# A nanobody against a bacterial anti-sigma factor antagonist

The target is a bacterial anti-sigma factor antagonist: MELNTNLENDVLIIEIIGHLDTVTAPVYEKKMLELMADNQLFAADCSQLDYVSSSGLRVLLMTLKTITNKGGKFILYGLQEPVLEVFKICRFDNLFSIVADKEAALQQIND

The starting nanobody, numbered sequentially like the target, is: EVQLVESGGGVVQPGGSLRLSCVASRITEDVLAMAWYRQTPGNQRDWLATITFDGSTEYADSVKGRFTVSRDNAKNTVYLQMNSLRPEDTALYYCRDKLDNYWGQGTLVTVSS

Here is the predicted structure of the unmutated complex.
Amino acid sequence: MELNTNLENDVLIIEIIGHLDTVTAPVYEKKMLELMADNQLFAADCSQLDYVSSSGLRVLLMTLKTITNKGGKFILYGLQEPVLEVFKICRFDNLFSIVADKEAALQQIND
Amino acid sequence: EVQLVESGGGVVQPGGSLRLSCVASRITEDVLAMAWYRQTPGNQRDWLATITFDGSTEYADSVKGRFTVSRDNAKNTVYLQMNSLRPEDTALYYCRDKLDNYWGQGTLVTVSS
Repeated sequence: MELNTNLENDVLIIEIIGHLDTVTAPVYEKKMLELMADNQLFAADCSQLDYVSSSGLRVLLMTLKTITNKGGKFILYGLQEPVLEVFKICRFDNLFSIVADKEAALQQIND
Repeated sequence: EVQLVESGGGVVQPGGSLRLSCVASRITEDVLAMAWYRQTPGNQRDWLATITFDGSTEYADSVKGRFTVSRDNAKNTVYLQMNSLRPEDTALYYCRDKLDNYWGQGTLVTVSS
């Protein structure tokens, strides 16, 4: 798993690449805790996120709760169908803000 | 590894009530989606109800209004309250962790006069 960052218009774009599972979830969590210290607005590019386990879902939920508790926003875009199906099992598709692409994510953050 | 243990099954007369319990080896907030199923001899397991981490519930039409699923996070337990039981509710009842696909061993419910 790779996690790349790029700042655009005060929104931190987080590119999540590969698998978010039991092995990689701790790495994701540590990095996100560091980024959340200095940023409040996040857009996660999930277009190269190929697999999410229950451990992956739990750290995504922790990210959402932590960001929201600080008054920030966490928006996902580009979810692939297999990953979206896993989100639906937990009703995460109704919990997270999920949009089609980066432009939609940036627009929704400015609303 | 998550272990699921169902309990609370037994023999009850028609119109009666039972409460089933499913205890997970981890705290229930770590189990994001839990479901109840039942199985009669010669048939596949039928889905009955699901409860998610936020307490949201969903029910099969066959049990809507009679069965209620709930959770107690302090006890790592999910419940199935079954009211107005009928002979056709006689089955082996299972809980399932839907994300990690763990099943309990089942608890038998018999509705008979």

Every structure and binding outcome here is a computer prediction, and none has been measured.

1. We begin with F53Y+L99Y in the binder. Judged against the starting design, our baseline, this variant's predicted hold is looser. F53 in CDR2 lies against the target's L61, F92 and L95, while L99 in CDR3 meets its S54, L57, I89 and C90. With tyrosine at both, the model finds no reliable placement. Hydroxyl groups may suit these largely greasy surfaces poorly, but we cannot separate the mutations.

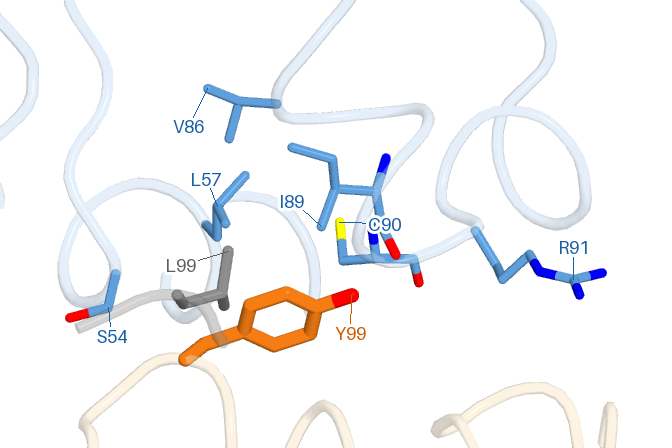
L99Y beside the target's L57, I89 and C90, with the old side chain gray, the new one orange and target residues blue. Here and below, any dashes link polar atoms that lie close in one sampled model; the discussion ignores those that don't recur across predictions.

2. Next comes R26Y, in CDR1. The predicted interaction benefits, and this becomes the baseline. R26 sits near the target's R58, positive against positive. Y26 makes no lasting contact, so relief of repulsion is the likely explanation. Elsewhere, the binder's D30 gains a salt bridge to the target's K65 and its D54 settles against R91, while its L32 and L99 lose touch with C90.

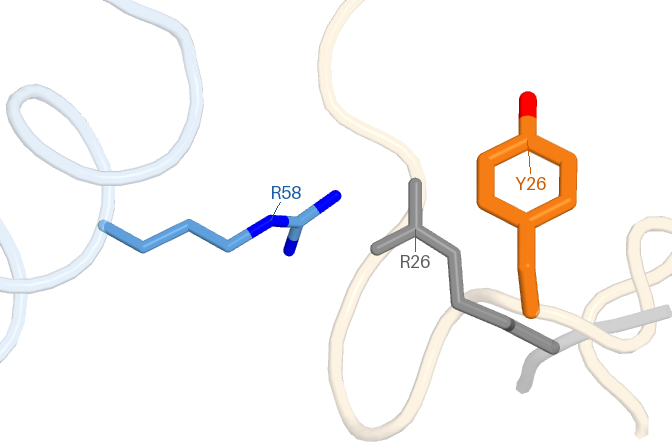
R26Y with the target's R58.

3. For D30E+D54S, the binding outlook is strongly negative. The binder's D30 has a backbone hydrogen bond to the target's R58 as well as the K65 salt bridge, and its D54 pairs with R91. Glutamate keeps the charge but reaches farther, while serine gives the charge up. Either could upset the fit, and the variant cannot be placed with confidence.

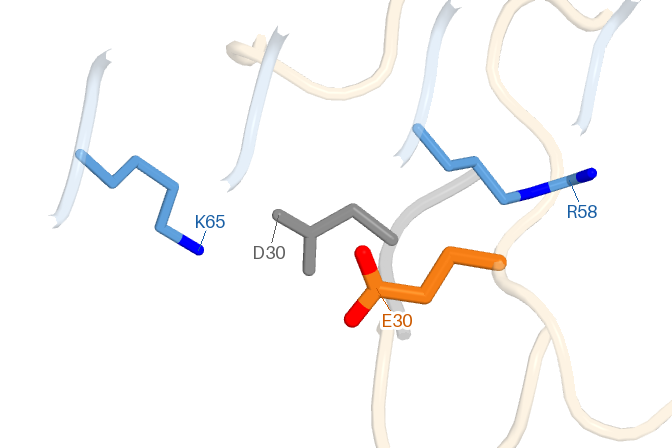
D30E with the target's R58 and K65.

4. With L32D+L99F, the modelled hold loosens sharply. L32 in CDR1 rests against the target's R58 and F92, and L99 against its S54, L57 and I89. One leucine becomes a charged group and the other a bulky ring, and no dependable arrangement emerges. Both changes plausibly disrupt nonpolar packing.

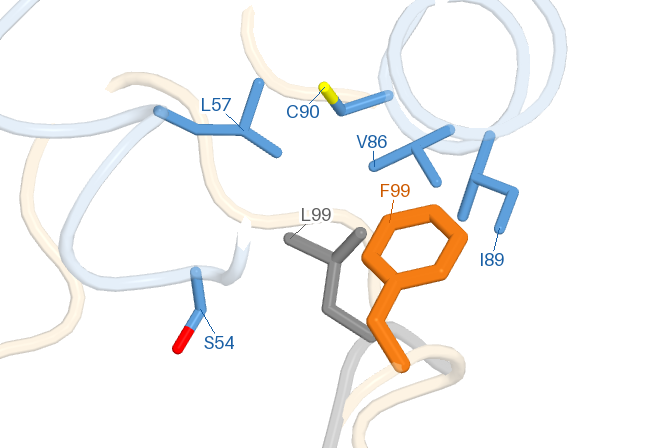
L99F near the target's L57, I89 and C90, with the variant laid onto the earlier design's pose.

5. Following D30P+D100Q, the complex is predicted to be much less stable. Proline removes the charge that binder position 30 offers the target's K65. Glutamine lengthens and neutralizes D100, the CDR3 residue that hydrogen-bonds to the target's S54. The model cannot settle on a binding mode, and this pair alone does not tell us which change matters.

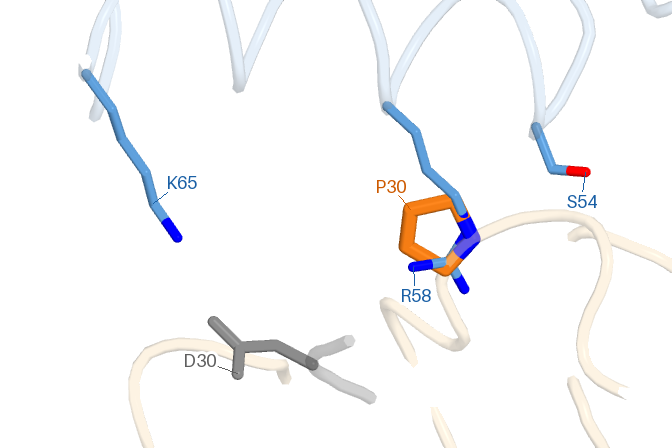
D30P with the target's S54, R58 and K65, the variant laid onto the earlier design's pose.

6. The F53R variant is expected to bind far less avidly than the baseline. F53 covers the target's L61, K65, F92 and L95, and with arginine there is no convincing complex. This single mutation brings a positive charge to a hydrophobic patch bordered by lysine, so lost packing and repulsion may both contribute.

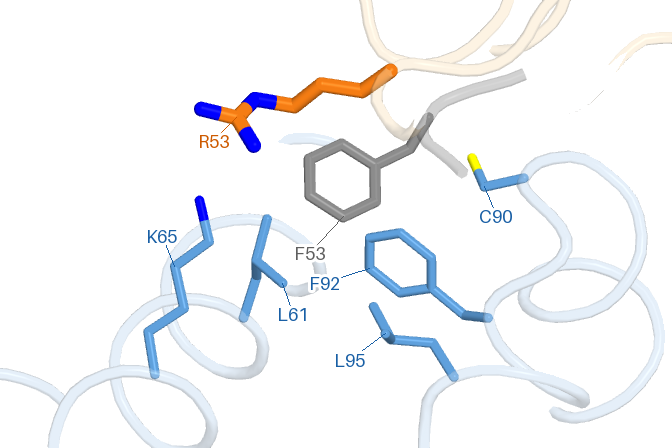
F53R with the target's L61, K65, F92 and L95.

7. Now take D30P+T52V. Judged against the baseline, its predicted hold is firmer, and we carry both mutations forward. P30 keeps the backbone hydrogen bond to the target's R58 but gives up the K65 salt bridge. In CDR2, V52 touches the target's C90 and R91 just as threonine does, with a methyl replacing the hydroxyl. The binder's L32 picks up L57, and its D54 leaves R91.

Proline may stiffen the loop and valine may suit the nonpolar cysteine, though neither is tested alone. Since D30P is tolerated here, suspicion for variant 5 shifts toward D100Q.

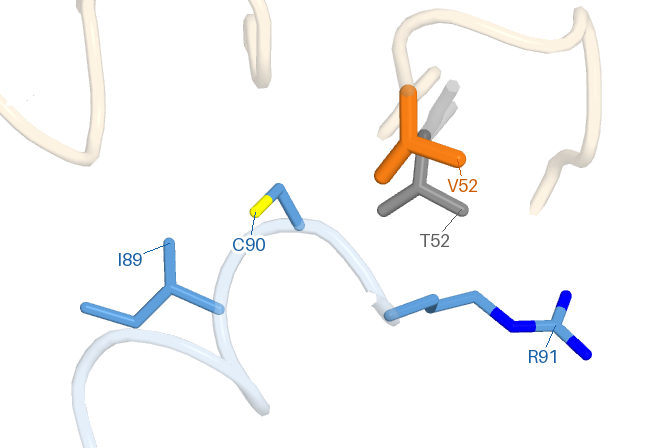
T52V with the target's I89, C90 and R91.

8. We turn to P30V. The predicted interaction suffers. The binder's backbone still hydrogen-bonds to the target's R58, so the contacts do not explain the difference. Proline's ring restricts the backbone, and we might infer that it helps hold CDR1 in a useful shape.

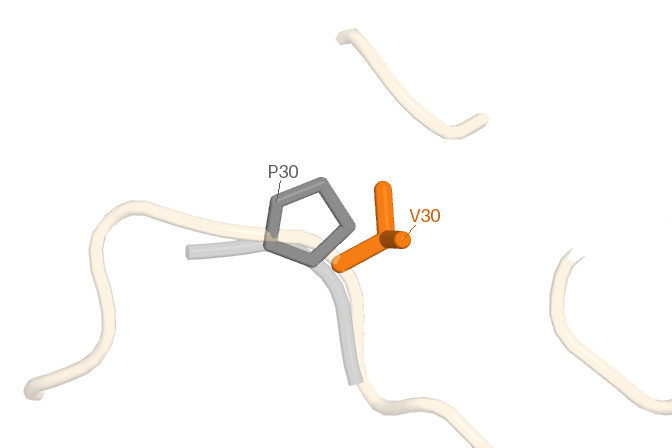
P30V, with no target residue close enough to be drawn.

9. For L32F+S56G, the binding outlook is markedly unfavorable. Where L32 meets the target's L57 and R58, phenylalanine also reaches S54, C90 and F92. Glycine in CDR2 only grazes R91, which S56 leans on. The binder's L99 regains C90, but its A33 loses I89 and C90, and its F53 loses L95. The larger ring may be pushing its neighbors away, although the glycine could also be responsible.

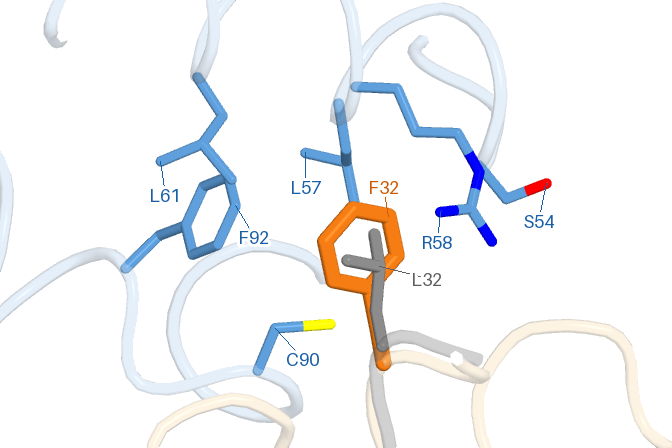
L32F among the target's S54, L57, R58, L61, C90 and F92.

10. With P30F+V52I, the computed hold loosens greatly. F30 keeps the backbone bond to the target's R58, and I52 still meets C90 and R91. The binder's E29 even gains a salt bridge to R58, and its L32 and L99 reach C90. But A33 again comes away from the target's I89 and C90. Added bulk may disturb that close fit, and losing the proline probably costs something too.

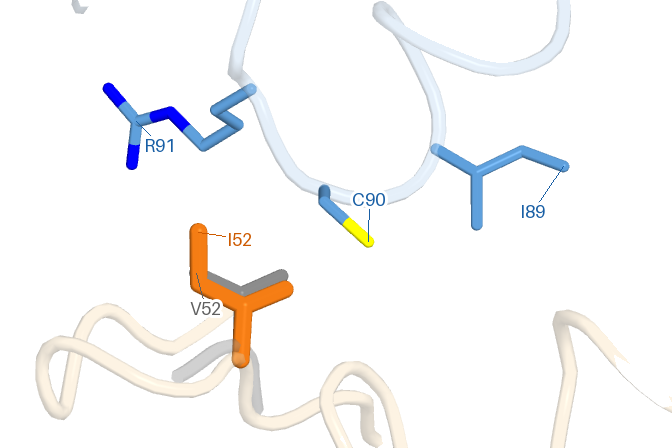
V52I with the target's I89, C90 and R91.

11. Following V31T+L99W, the modelled complex is far less stable. V31 in CDR1 only brushes the target's R58, whereas L99 sits against its S54, L57 and I89. The variant has no trustworthy placement. Tryptophan, much larger than leucine and at the more engaged position, is the likelier cause, though threonine is not cleared.

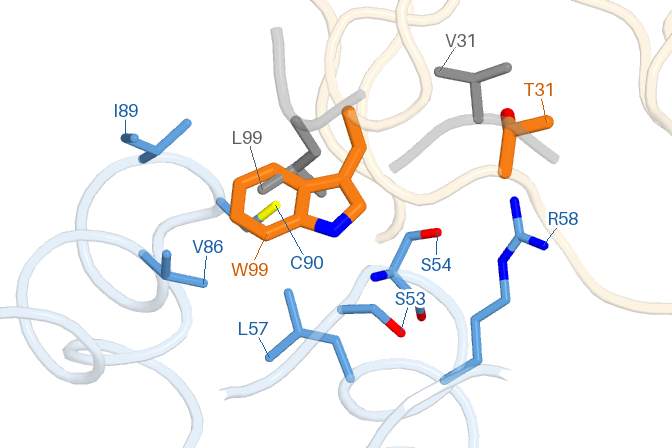
L99W and V31T near the target's S54, L57, R58 and I89.

12. The I27L+L32G variant is predicted to bind much less avidly than the baseline. I27 in CDR1 lies along the target's R58, and L32 touches both L57 and R58. No clear binding mode survives. Leucine merely rearranges isoleucine's branching, but glycine removes a whole side chain and frees the backbone, so it is the stronger suspect.

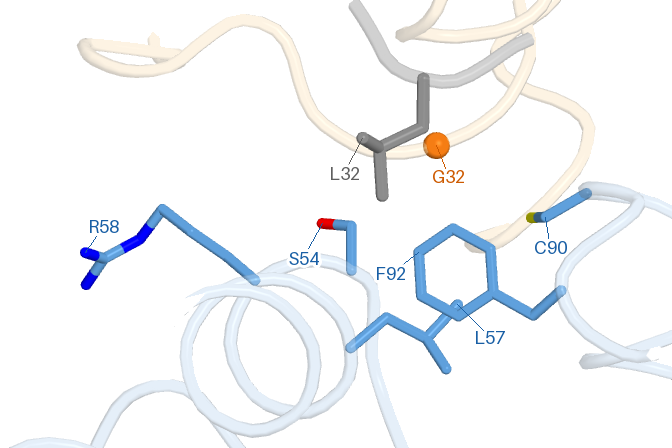
L32G with the target's L57, R58, C90 and F92.

13. Now consider L32E alone. Judged against the baseline, its predicted hold is far looser. We might imagine glutamate pairing with the target's R58, yet the model cannot dock the variant convincingly. Leucine's contact with L57 and R58 thus appears to be hydrophobic in character, since arginine also offers a nonpolar stem. The same reasoning fits L32D in variant 4.

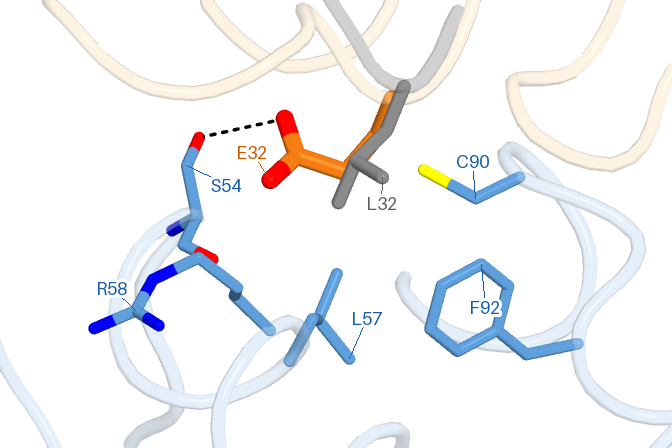
L32E with the target's L57, R58, C90 and F92.

14. Next is L99F alone. The computed interaction suffers badly. Leucine fits against the target's S54, L57 and I89, while phenylalanine leaves the placement uncertain. Both are hydrophobic, so size and shape probably matter here. That agrees with the variants carrying tyrosine, phenylalanine or tryptophan at this position alongside another mutation.

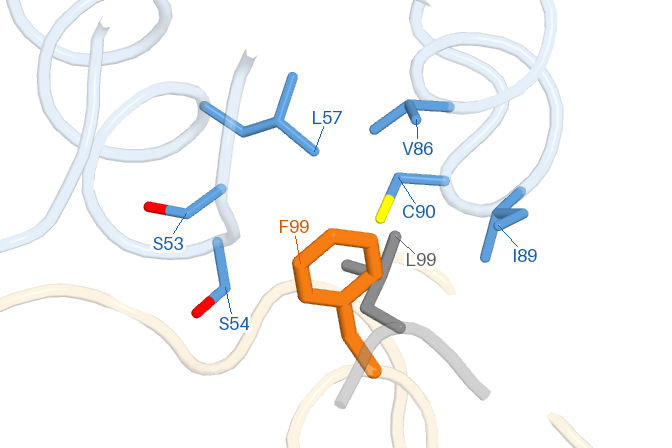
L99F with the target's S54, L57, V86, I89 and C90.

15. For E29Y+V31I, the binding outlook is negative. Both CDR1 positions only skim the target's R58, before and after, so the contacts offer little explanation. Removing a negative charge near that arginine may cost some attraction, or the larger side chains may alter the loop.

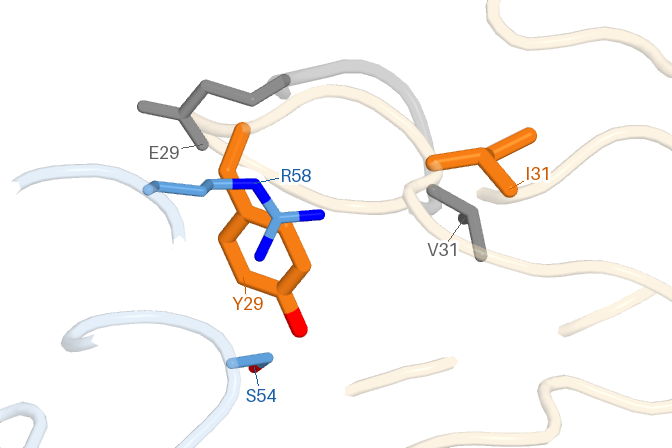
E29Y and V31I with the target's S54 and R58.

16. With V52T+F53E, the predicted hold loosens considerably. T52 keeps valine's contacts with the target's C90 and R91, and the binder's L32 and L99 gain C90. E53 still touches the target's L61 and forms a salt bridge to K65, but it abandons F92 and L95. The ion pair seems a poor exchange for hydrophobic cover, though the restored hydroxyl at 52 may share the cost.

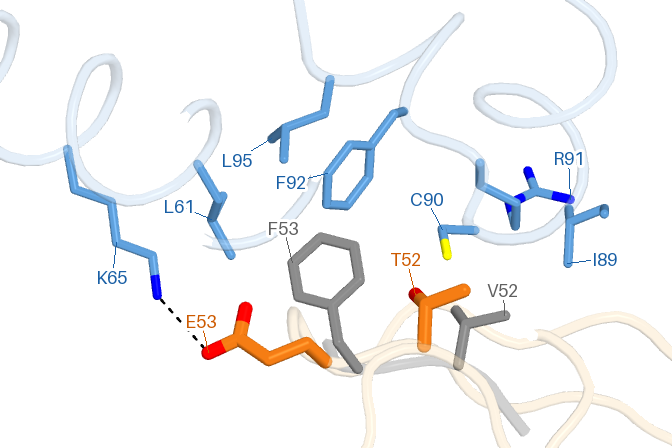
F53E and V52T with the target's L61, K65, C90, R91, F92 and L95.

17. Following F53I+D54Q, the complex is predicted to be more stable, and this becomes the baseline. I53 stays against the target's L61 and F92 while letting go of L95. The binder's D54 has no persistent partner, whereas Q54 hydrogen-bonds to the backbone of the target's C90. The binder's L32 also gains the target's S54, and its L99 gains C90. Isoleucine keeps the patch nonpolar and glutamine adds reach and a hydrogen-bond donor, but we cannot divide the credit.

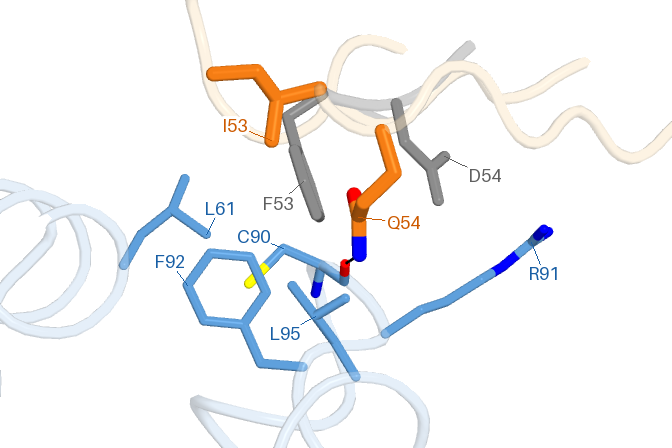
F53I and D54Q with the target's L61, C90, R91, F92 and L95.

The best design overall carries R26Y+D30P+T52V+F53I+D54Q. It has a confidently modelled interface and is predicted to bind far better than the start.

Its sequence is: EVQLVESGGGVVQPGGSLRLSCVASYITEPVLAMAWYRQTPGNQRDWLATIVIQGSTEYADSVKGRFTVSRDNAKNTVYLQMNSLRPEDTALYYCRDKLDNYWGQGTLVTVSS

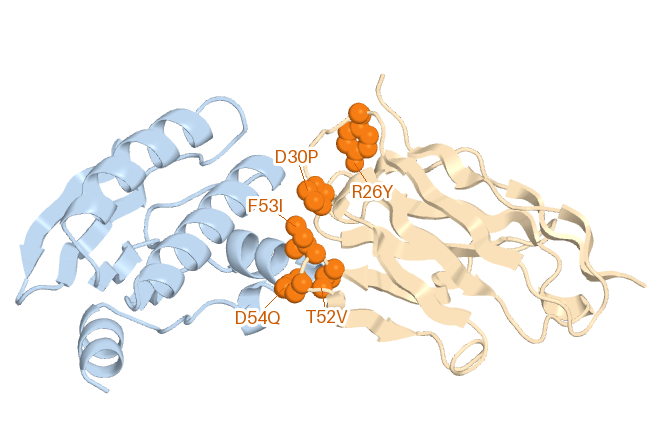
The whole final complex, with the target pale blue, the binder pale orange and side chains that differ from the start as orange spheres.

So what does this target want? The predictions favor nonpolar side chains of moderate size against its largely helical surface. Binder L32 meets the target's S54, L57 and R58, and L99 meets its L57, I89 and C90. Leucine is preferred at both over every replacement tried. Small A33 sits against the target's I89 and C90, valine at 52 against C90 and R91, and a hydrophobic residue at 53, isoleucine or phenylalanine, covers L61 and F92.

Around that core, the predictions favor an uncharged residue at binder position 26, near the target's R58. The binder's I27 and E29 lie along that arginine, and proline at 30 keeps a backbone hydrogen bond to it. Two polar side chains complete the favored interface: the binder's Q54 bonds to the backbone of the target's C90, and its D100 to the target's S54. The evidence for these two comes only from paired mutations.

The predictions argue against aromatic rings at binder position 99, charges at 32 or 53, and a positive charge at 26. More tentatively, they disfavor glycine at 32 and extra bulk at 32 or 52. Above all, they favor preserving the close hydrophobic fit, because a new salt bridge or a wider spread of contacts can accompany much weaker predicted binding.